The target is an HD domain-containing protein from Eubacteriales.

Target sequence: MERVNKIISNELYKESQLAIDNCEKERIFCNHDFNHYLDTARIAYILSLEEGYKVDKEIIYATALLHDIGRVDEYTLGVSHDIASAEKAKIILKQCYFEDKEIEIIYEAIKNHREYKNKSSLDKEMTLSELLYRADKLSRCCYNCNAYLECKWNNEIKNNNIKY

Starting minibinder sequence: NNRKTATGEHLYPAQRRRRLRRLQRMYRRLAAEYRRVQREKAAAGGANEERYERMLDIIAYYMFFYMLAIENAEALQ

Here is the predicted structure of the unmutated complex.
Amino acid sequence: MERVNKIISNELYKESQLAIDNCEKERIFCNHDFNHYLDTARIAYILSLEEGYKVDKEIIYATALLHDIGRVDEYTLGVSHDIASAEKAKIILKQCYFEDKEIEIIYEAIKNHREYKNKSSLDKEMTLSELLYRADKLSRCCYNCNAYLECKWNNEIKNNNIKY
Amino acid sequence: NNRKTATGEHLYPAQRRRRLRRLQRMYRRLAAEYRRVQREKAAAGGANEERYERMLDIIAYYMFFYMLAIENAEALQ
Repeated sequence: MERVNKIISNELYKESQLAIDNCEKERIFCNHDFNHYLDTARIAYILSLEEGYKVDKEIIYATALLHDIGRVDEYTLGVSHDIASAEKAKIILKQCYFEDKEIEIIYEAIKNHREYKNKSSLDKEMTLSELLYRADKLSRCCYNCNAYLECKWNNEIKNNNIKY
Repeated sequence: NNRKTATGEHLYPAQRRRRLRRLQRMYRRLAAEYRRVQREKAAAGGANEERYERMLDIIAYYMFFYMLAIENAEALQ
């Protein structure tokens, strides 16, 4: 987990997360904060163990911690946060001494995690993008949310009970 | 006839032009900074190489996304 700890200490990471937190100070819906990312990482790792998905723990955690890091660039410049997060993650991962093959895996997972269609991507083993997407949704604490009634998620897809 | 009730998402033509000029100025500043850091790197003769590479990577990131924002703003004109 050494390289994951380099990510959270990285200057670009910390500056980006501080900027996201500042943009979301008045947000009434789910915030994109460090606790959310860490919950996503933990849930993704648990899912990988339960379902036999074989990917390195550091890669799962790095992917989850970085997957929304470009959210501030969407707020300020109007660019897609999936694309901005993937590009910013590439820089941070290089500075944290991840290998090029690892960086490409994480980059693709972040860039495409919301854009996967119901195509033959499920003909093989579960992808890191799918793992990230599922864990991100499961990380929402709808069962303890002050904005439960105002939320755009319909009540059947909300996390009404603790599952992870 | 512009939508007077619009939020920052529904800008009037003059507001759109000012935003576009601001984006262009920021891009030009980033491009100048990139060239400045390149010159400092070259003058350092290999010293602080990793630090200069980190600076260039970050500047290039913002140049890319300011370019995308400029293209989007031009498409709305």

Every structure and binding outcome described here is a computational prediction, not a measurement.

Trial 1 combines E50R and Y61Q in the binder's second helix. Should both be made, recognition of the target is predicted to continue essentially unaltered. One reverses a charge and the other trades an aromatic ring for an amide, but neither design can be placed reliably on the target. The start remains the best design so far.

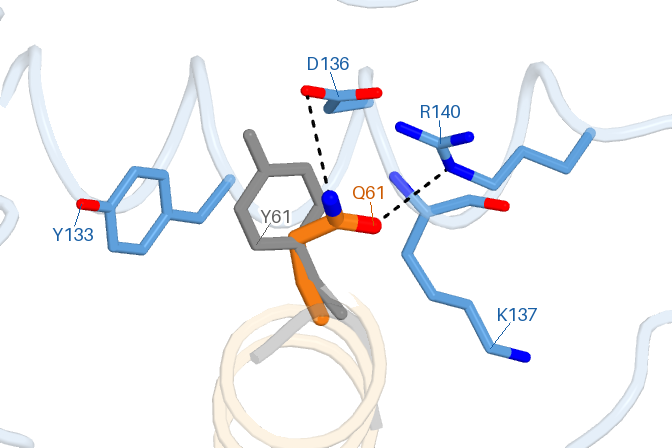
Y61Q near target Y133, D136, K137 and R140 (blue), with the old binder laid onto the new pose, the old side chain gray and the new one orange. Dashes in these pictures mark polar contacts in a single prediction; some don't hold up in repeat predictions, and the text doesn't count them.

Trial 2 sets D57E, also in the second helix, against the start, and the predicted advantage goes to the start. Glutamate keeps the negative charge but reaches one carbon farther. Length may therefore matter here, though there is no dependable pose to show why.

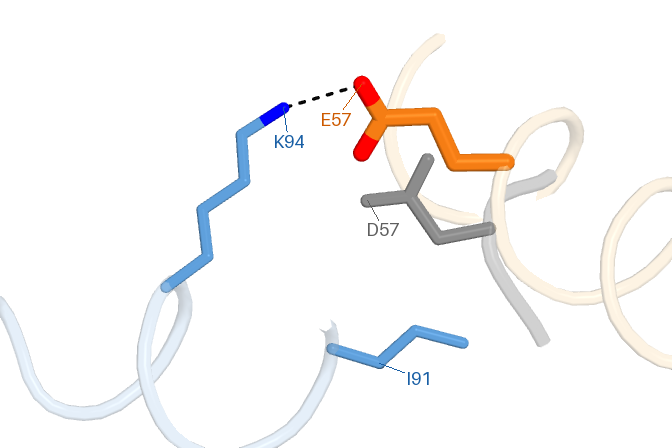
D57E with target I91 and K94.

Trial 3 makes L23Y in the first helix. When it is applied, predicted binding stays about the same. The variant can be placed on the target, but its new ring, tipped with a hydroxyl, finds no lasting partner there. The mutation is not kept.

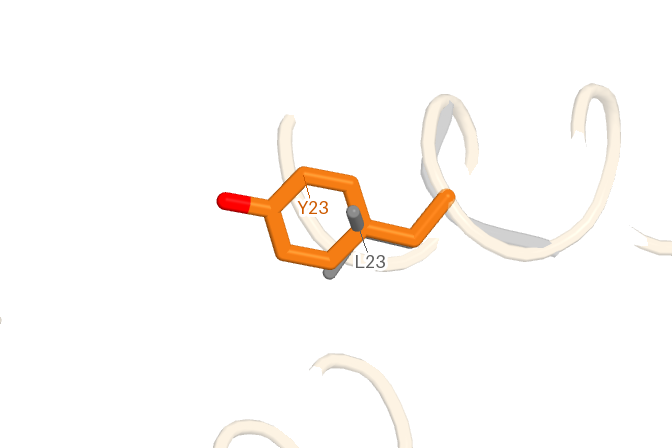
L23Y, with the old binder laid onto the new pose and no target residue near enough to draw.

Trial 4 is D57K. Should it be made, recognition is expected to deteriorate. A short acid becomes a long, positively charged side chain. With the placement of both designs uncertain, the effects of charge and length cannot be separated.

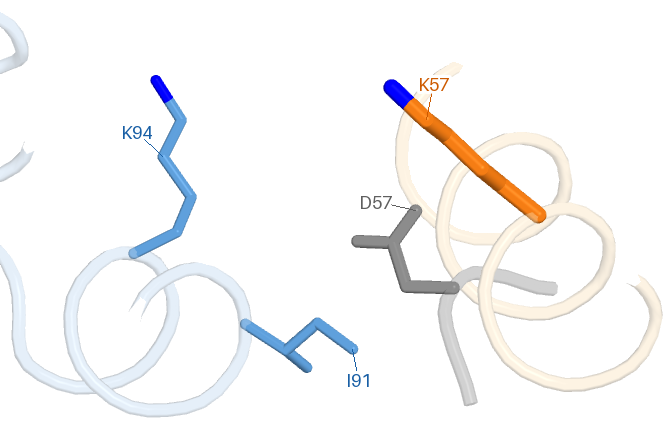
D57K with target I91 and K94.

Trial 5 compares D57F plus N72Y with the start, and predicted binding favors the start. Both mutations put large aromatic rings in place of small polar groups on the second helix. No trustworthy pose emerges, and the loss cannot be assigned to either alone.

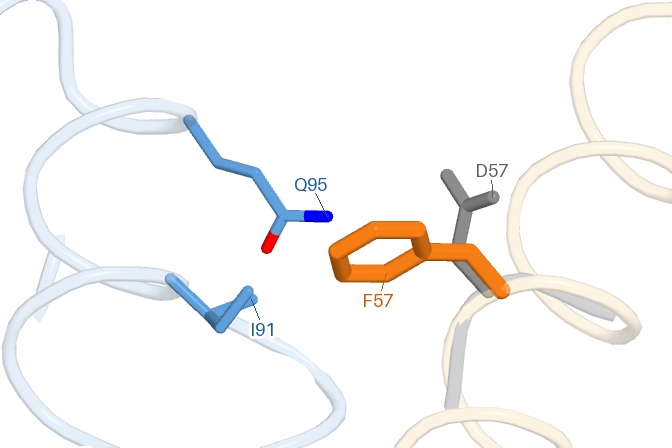
D57F with target I91 and Q95, the old binder laid onto the new pose.

Trial 6 makes Y61H. When it is applied, the modelled hold on the target weakens. Histidine keeps a ring, but a smaller and more polar one. Lost hydrophobic surface is a possible cause, with no reliable contacts to confirm it.

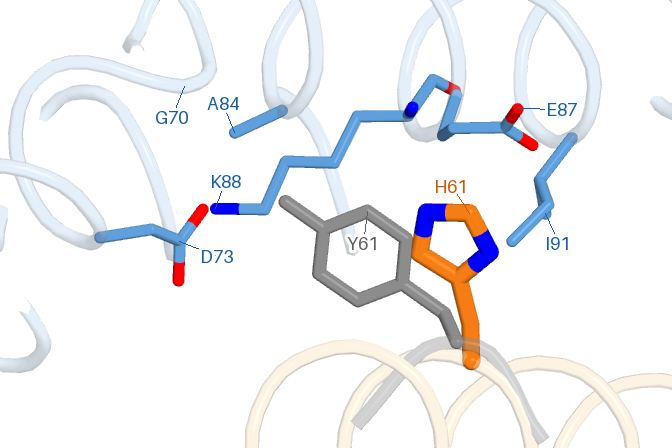
Y61H with target D73, A84, E87, K88 and I91.

Trial 7 is L23S. Should it be made, predicted recognition declines. Serine gives up most of leucine's nonpolar bulk and is less favorable in a helix. Either could matter, but the binder's position is too uncertain to tell.

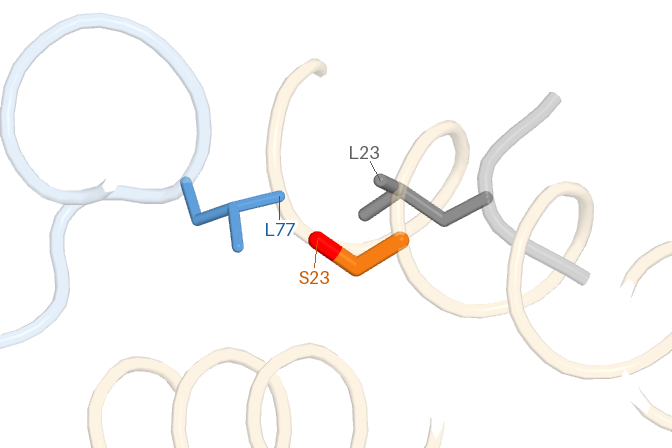
L23S with target L77.

Trial 8 weighs R19I, in the first helix, against the start, which has the advantage in computed binding. A flexible, positive side chain becomes a branched hydrophobic one. Neither design has a well-defined pose, so contacts offer no explanation.

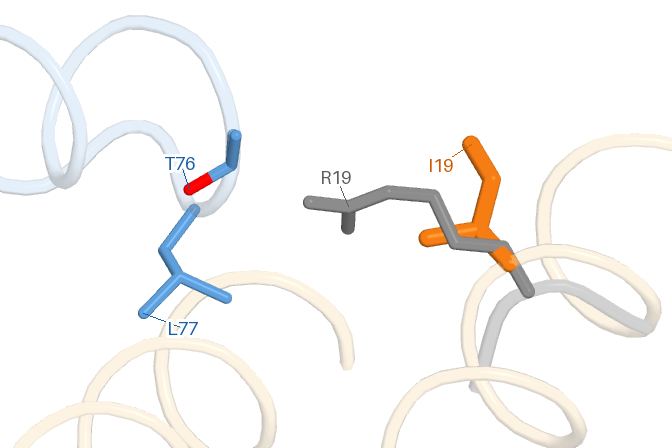
R19I with target T76 and L77.

Trial 9 makes D57I. When it is applied, binding is expected to weaken, again without a credible pose. A longer acid, a base and a hydrophobic residue have each now fared worse on their own, suggesting that both the short reach and the charge of aspartate suit this position. The start is still the best design so far.

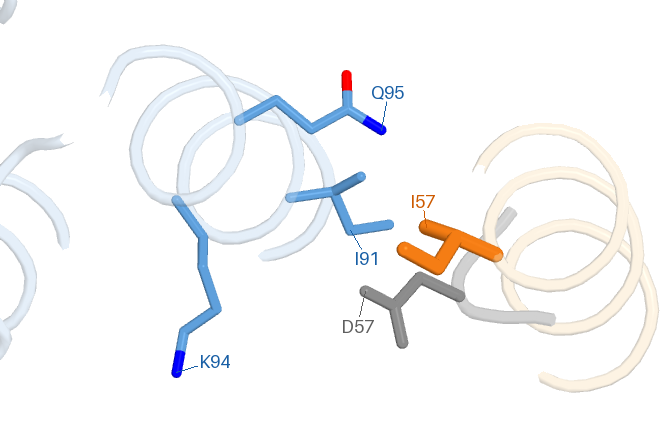
D57I with target I91, K94 and Q95.

Trial 10 is L23F. Should it be made, recognition is predicted to improve. The binder now takes a defined pose, with F23 resting against target L77. A plausible reading is that this leucine favors a large, wholly nonpolar partner: leucine and serine offer less surface, while tyrosine adds a hydroxyl that may be awkward to accommodate. L23F is carried forward.

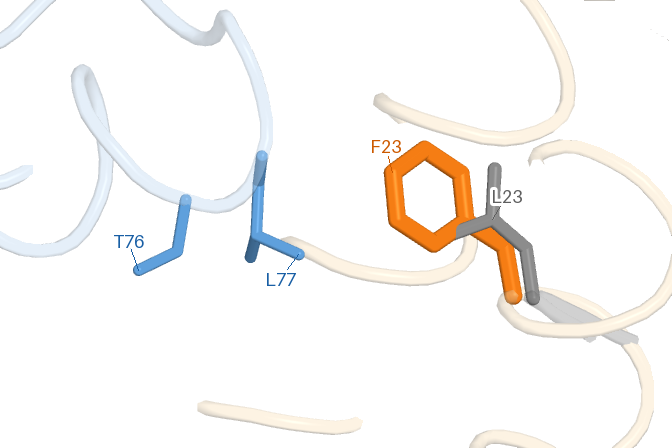
L23F with target T76 and L77.

Trial 11 tests Y61Q, without E50R, against the best design so far, and the variant is at a large predicted disadvantage. Binder Y61 lies against target D73, E87, K88 and I91, and forms hydrogen bonds to D73 and the backbone of A84. With glutamine, the defined pose disappears, probably because an amide cannot replace the ring's packing surface. The tie in trial 1 may reflect a design that had no settled pose to lose.

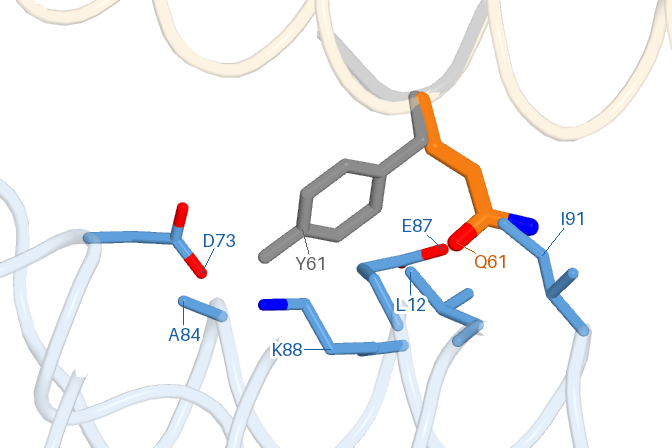
Y61Q with target D73, A84, E87, K88 and I91, the variant laid onto the earlier design's pose.

Trial 12 makes R54F in the second helix. When it is applied, predicted binding strengthens greatly. The arginine touches target Q95 and forms hydrogen bonds to its backbone and to target Y97. Phenylalanine gives up those bonds and nestles among target E11, L12, I91 and Q95, where covering the nonpolar L12 and I91 seems to be worth more. The pose also shifts, adding a salt bridge from binder R51 to target E11 and packing between binder Y61 and target A84. R54F is kept.

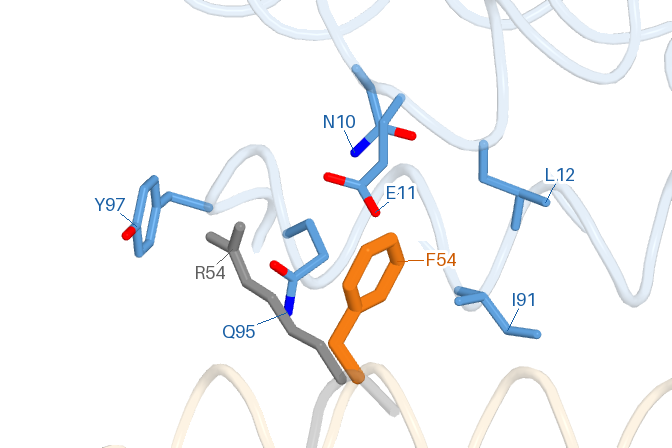
R54F with target E11, L12, I91, Q95 and Y97.

Trial 13 pairs Y61V with M67S, both in the second helix. Should they be made, recognition is expected to improve. Valine loses the tyrosine's hydrogen bonds but still sits against target E87 and I91, while position 67 has no persistent target contact before or after. The binder moves, so that its Y62 gains packing and a hydrogen bond with target K88, its F64 meets target E87, and its F65 leaves target I83.

A compact nonpolar residue at 61 may preserve packing that the more polar glutamine and histidine supply poorly, while letting its neighbors approach. Neither mutation is tested alone, however, so the gain belongs to the pair, and both are carried forward.

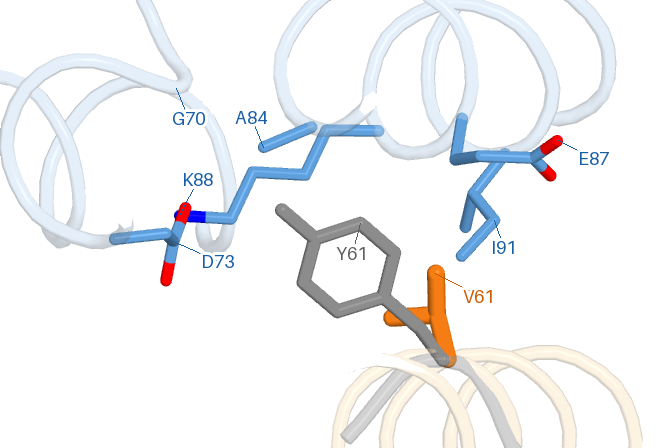
Y61V with target D73, A84, E87, K88 and I91.

Trial 14 matches R51K, in the second helix, against the best design so far, and predicted binding is a tie. Lysine keeps the positive charge but does not maintain the salt bridge to target E11. That bridge apparently contributes little, and R51 stays.

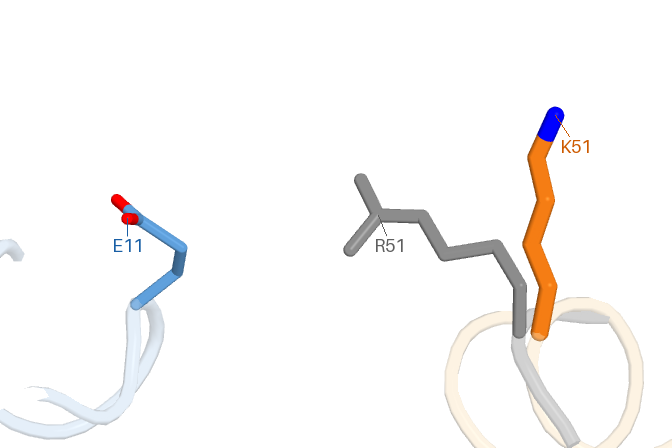
R51K with target E11.

Trial 15 makes F65N in the second helix. When it is applied, the modelled hold on the target weakens sharply. The phenylalanine fits among target D73, V79, A84, E87 and K88, whereas asparagine makes only a hydrogen bond to D73. Elsewhere, binder F54 loses target L12, and binder Y62 loses its packing and hydrogen bond with target K88. A new hydrogen bond from binder R19 to the backbone of target L77 and new packing of binder F64 against target I83 do not compensate. The ring appears to anchor the helix, and F65 is retained.

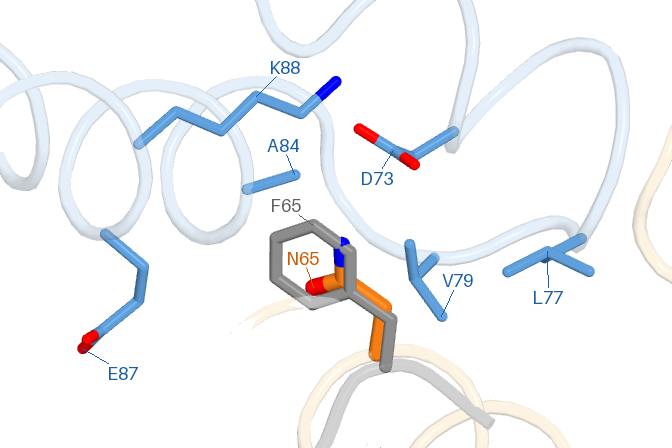
F65N with target D73, L77, V79, A84, E87 and K88.

Trial 16 is R51D. Should it be made, predicted recognition continues much as before. The salt bridge to target E11 is lost again, and even reversing the charge carries no clear cost. This fits the general tendency of exposed salt bridges to add little, since water competes for both partners. The mutation is not adopted.

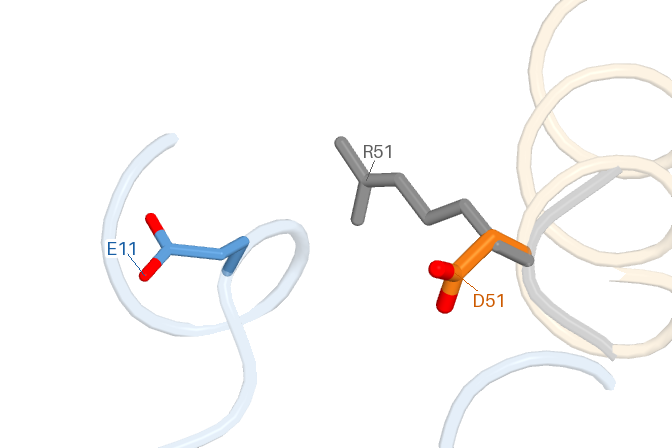
R51D with target E11.

Trial 17 sets A6R, in a loop near the binder's N terminus, against the best design so far, and the two are about level in computed binding. Alanine leans on target Y75, while arginine finds no stable partner. The loop contact seems dispensable, and the design stays as it is.

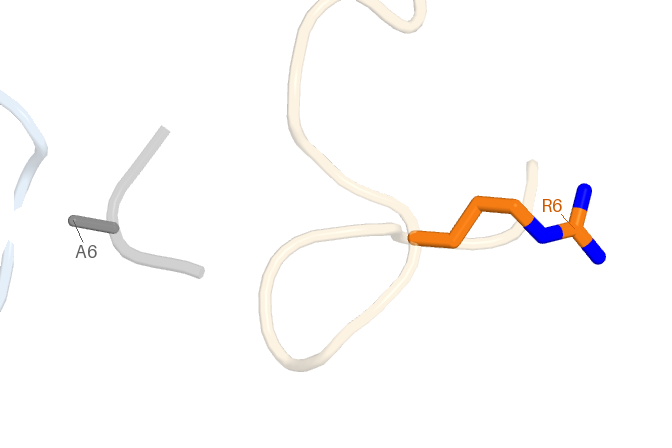
A6R, with the old binder laid onto the new pose and no target residue near enough to draw.

Trial 18 makes I58V in the second helix. When it is applied, binding is expected to persist essentially unchanged. Both side chains only graze target L12 and I91, so removing a methyl group probably sacrifices little. I58 stays.

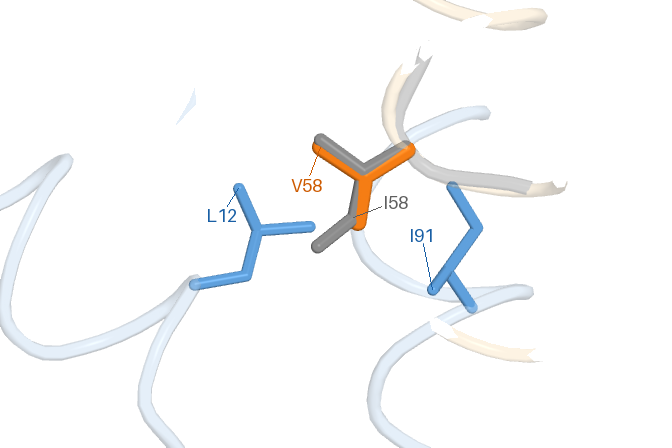
I58V with target L12 and I91.

The best design overall comes from trial 13. It carries L23F, R54F, Y61V and M67S, and is predicted to bind far better than the start, with a confidently modelled interface.

Final sequence: NNRKTATGEHLYPAQRRRRLRRFQRMYRRLAAEYRRVQREKAAAGGANEERYEFMLDIIAVYMFFYSLAIENAEALQ

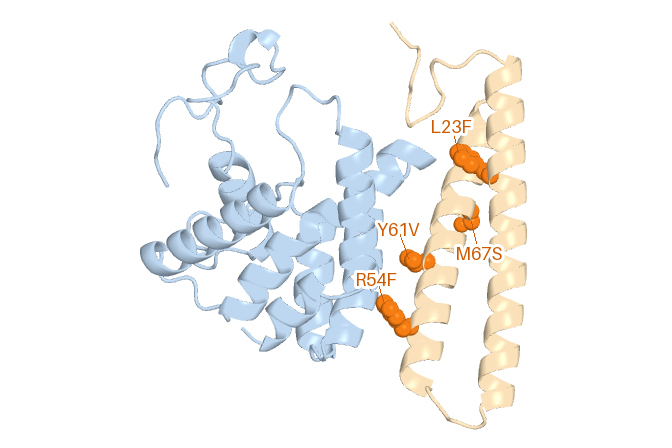
The whole final complex, with the target pale blue, the binder pale orange and the side chains that differ from the start as orange spheres.

For this target, the predictions favor a binder helix with nonpolar rings at positions 54 and 65. F54 covers target L12, I91 and Q95, and F65 fills the site formed by target D73, V79, A84, E87 and K88, whose charged residues also offer carbon stems for packing. Between them, position 61 appears to need hydrophobic surface against target E87 and I91, supplied by tyrosine or, alongside M67S, by valine. On the first helix, phenylalanine is the preferred residue at 23, facing target L77.

Among polar residues, the predictions favor aspartate at 57, which in the final model lies against target I91 and forms a salt bridge with target K94. Further contacts, not tested individually, join binder E50, Y62, F64, Y66 and L68 to target Y97, K88, E87, L77 and V79, respectively. Binder positions 6, 51 and 58 tolerate the mutations tried. The changes to avoid, by these predictions, are asparagine at 65, glutamine or histidine at 61, a return to arginine at 54, serine at 23, isoleucine at 19, and any of the tested replacements for D57.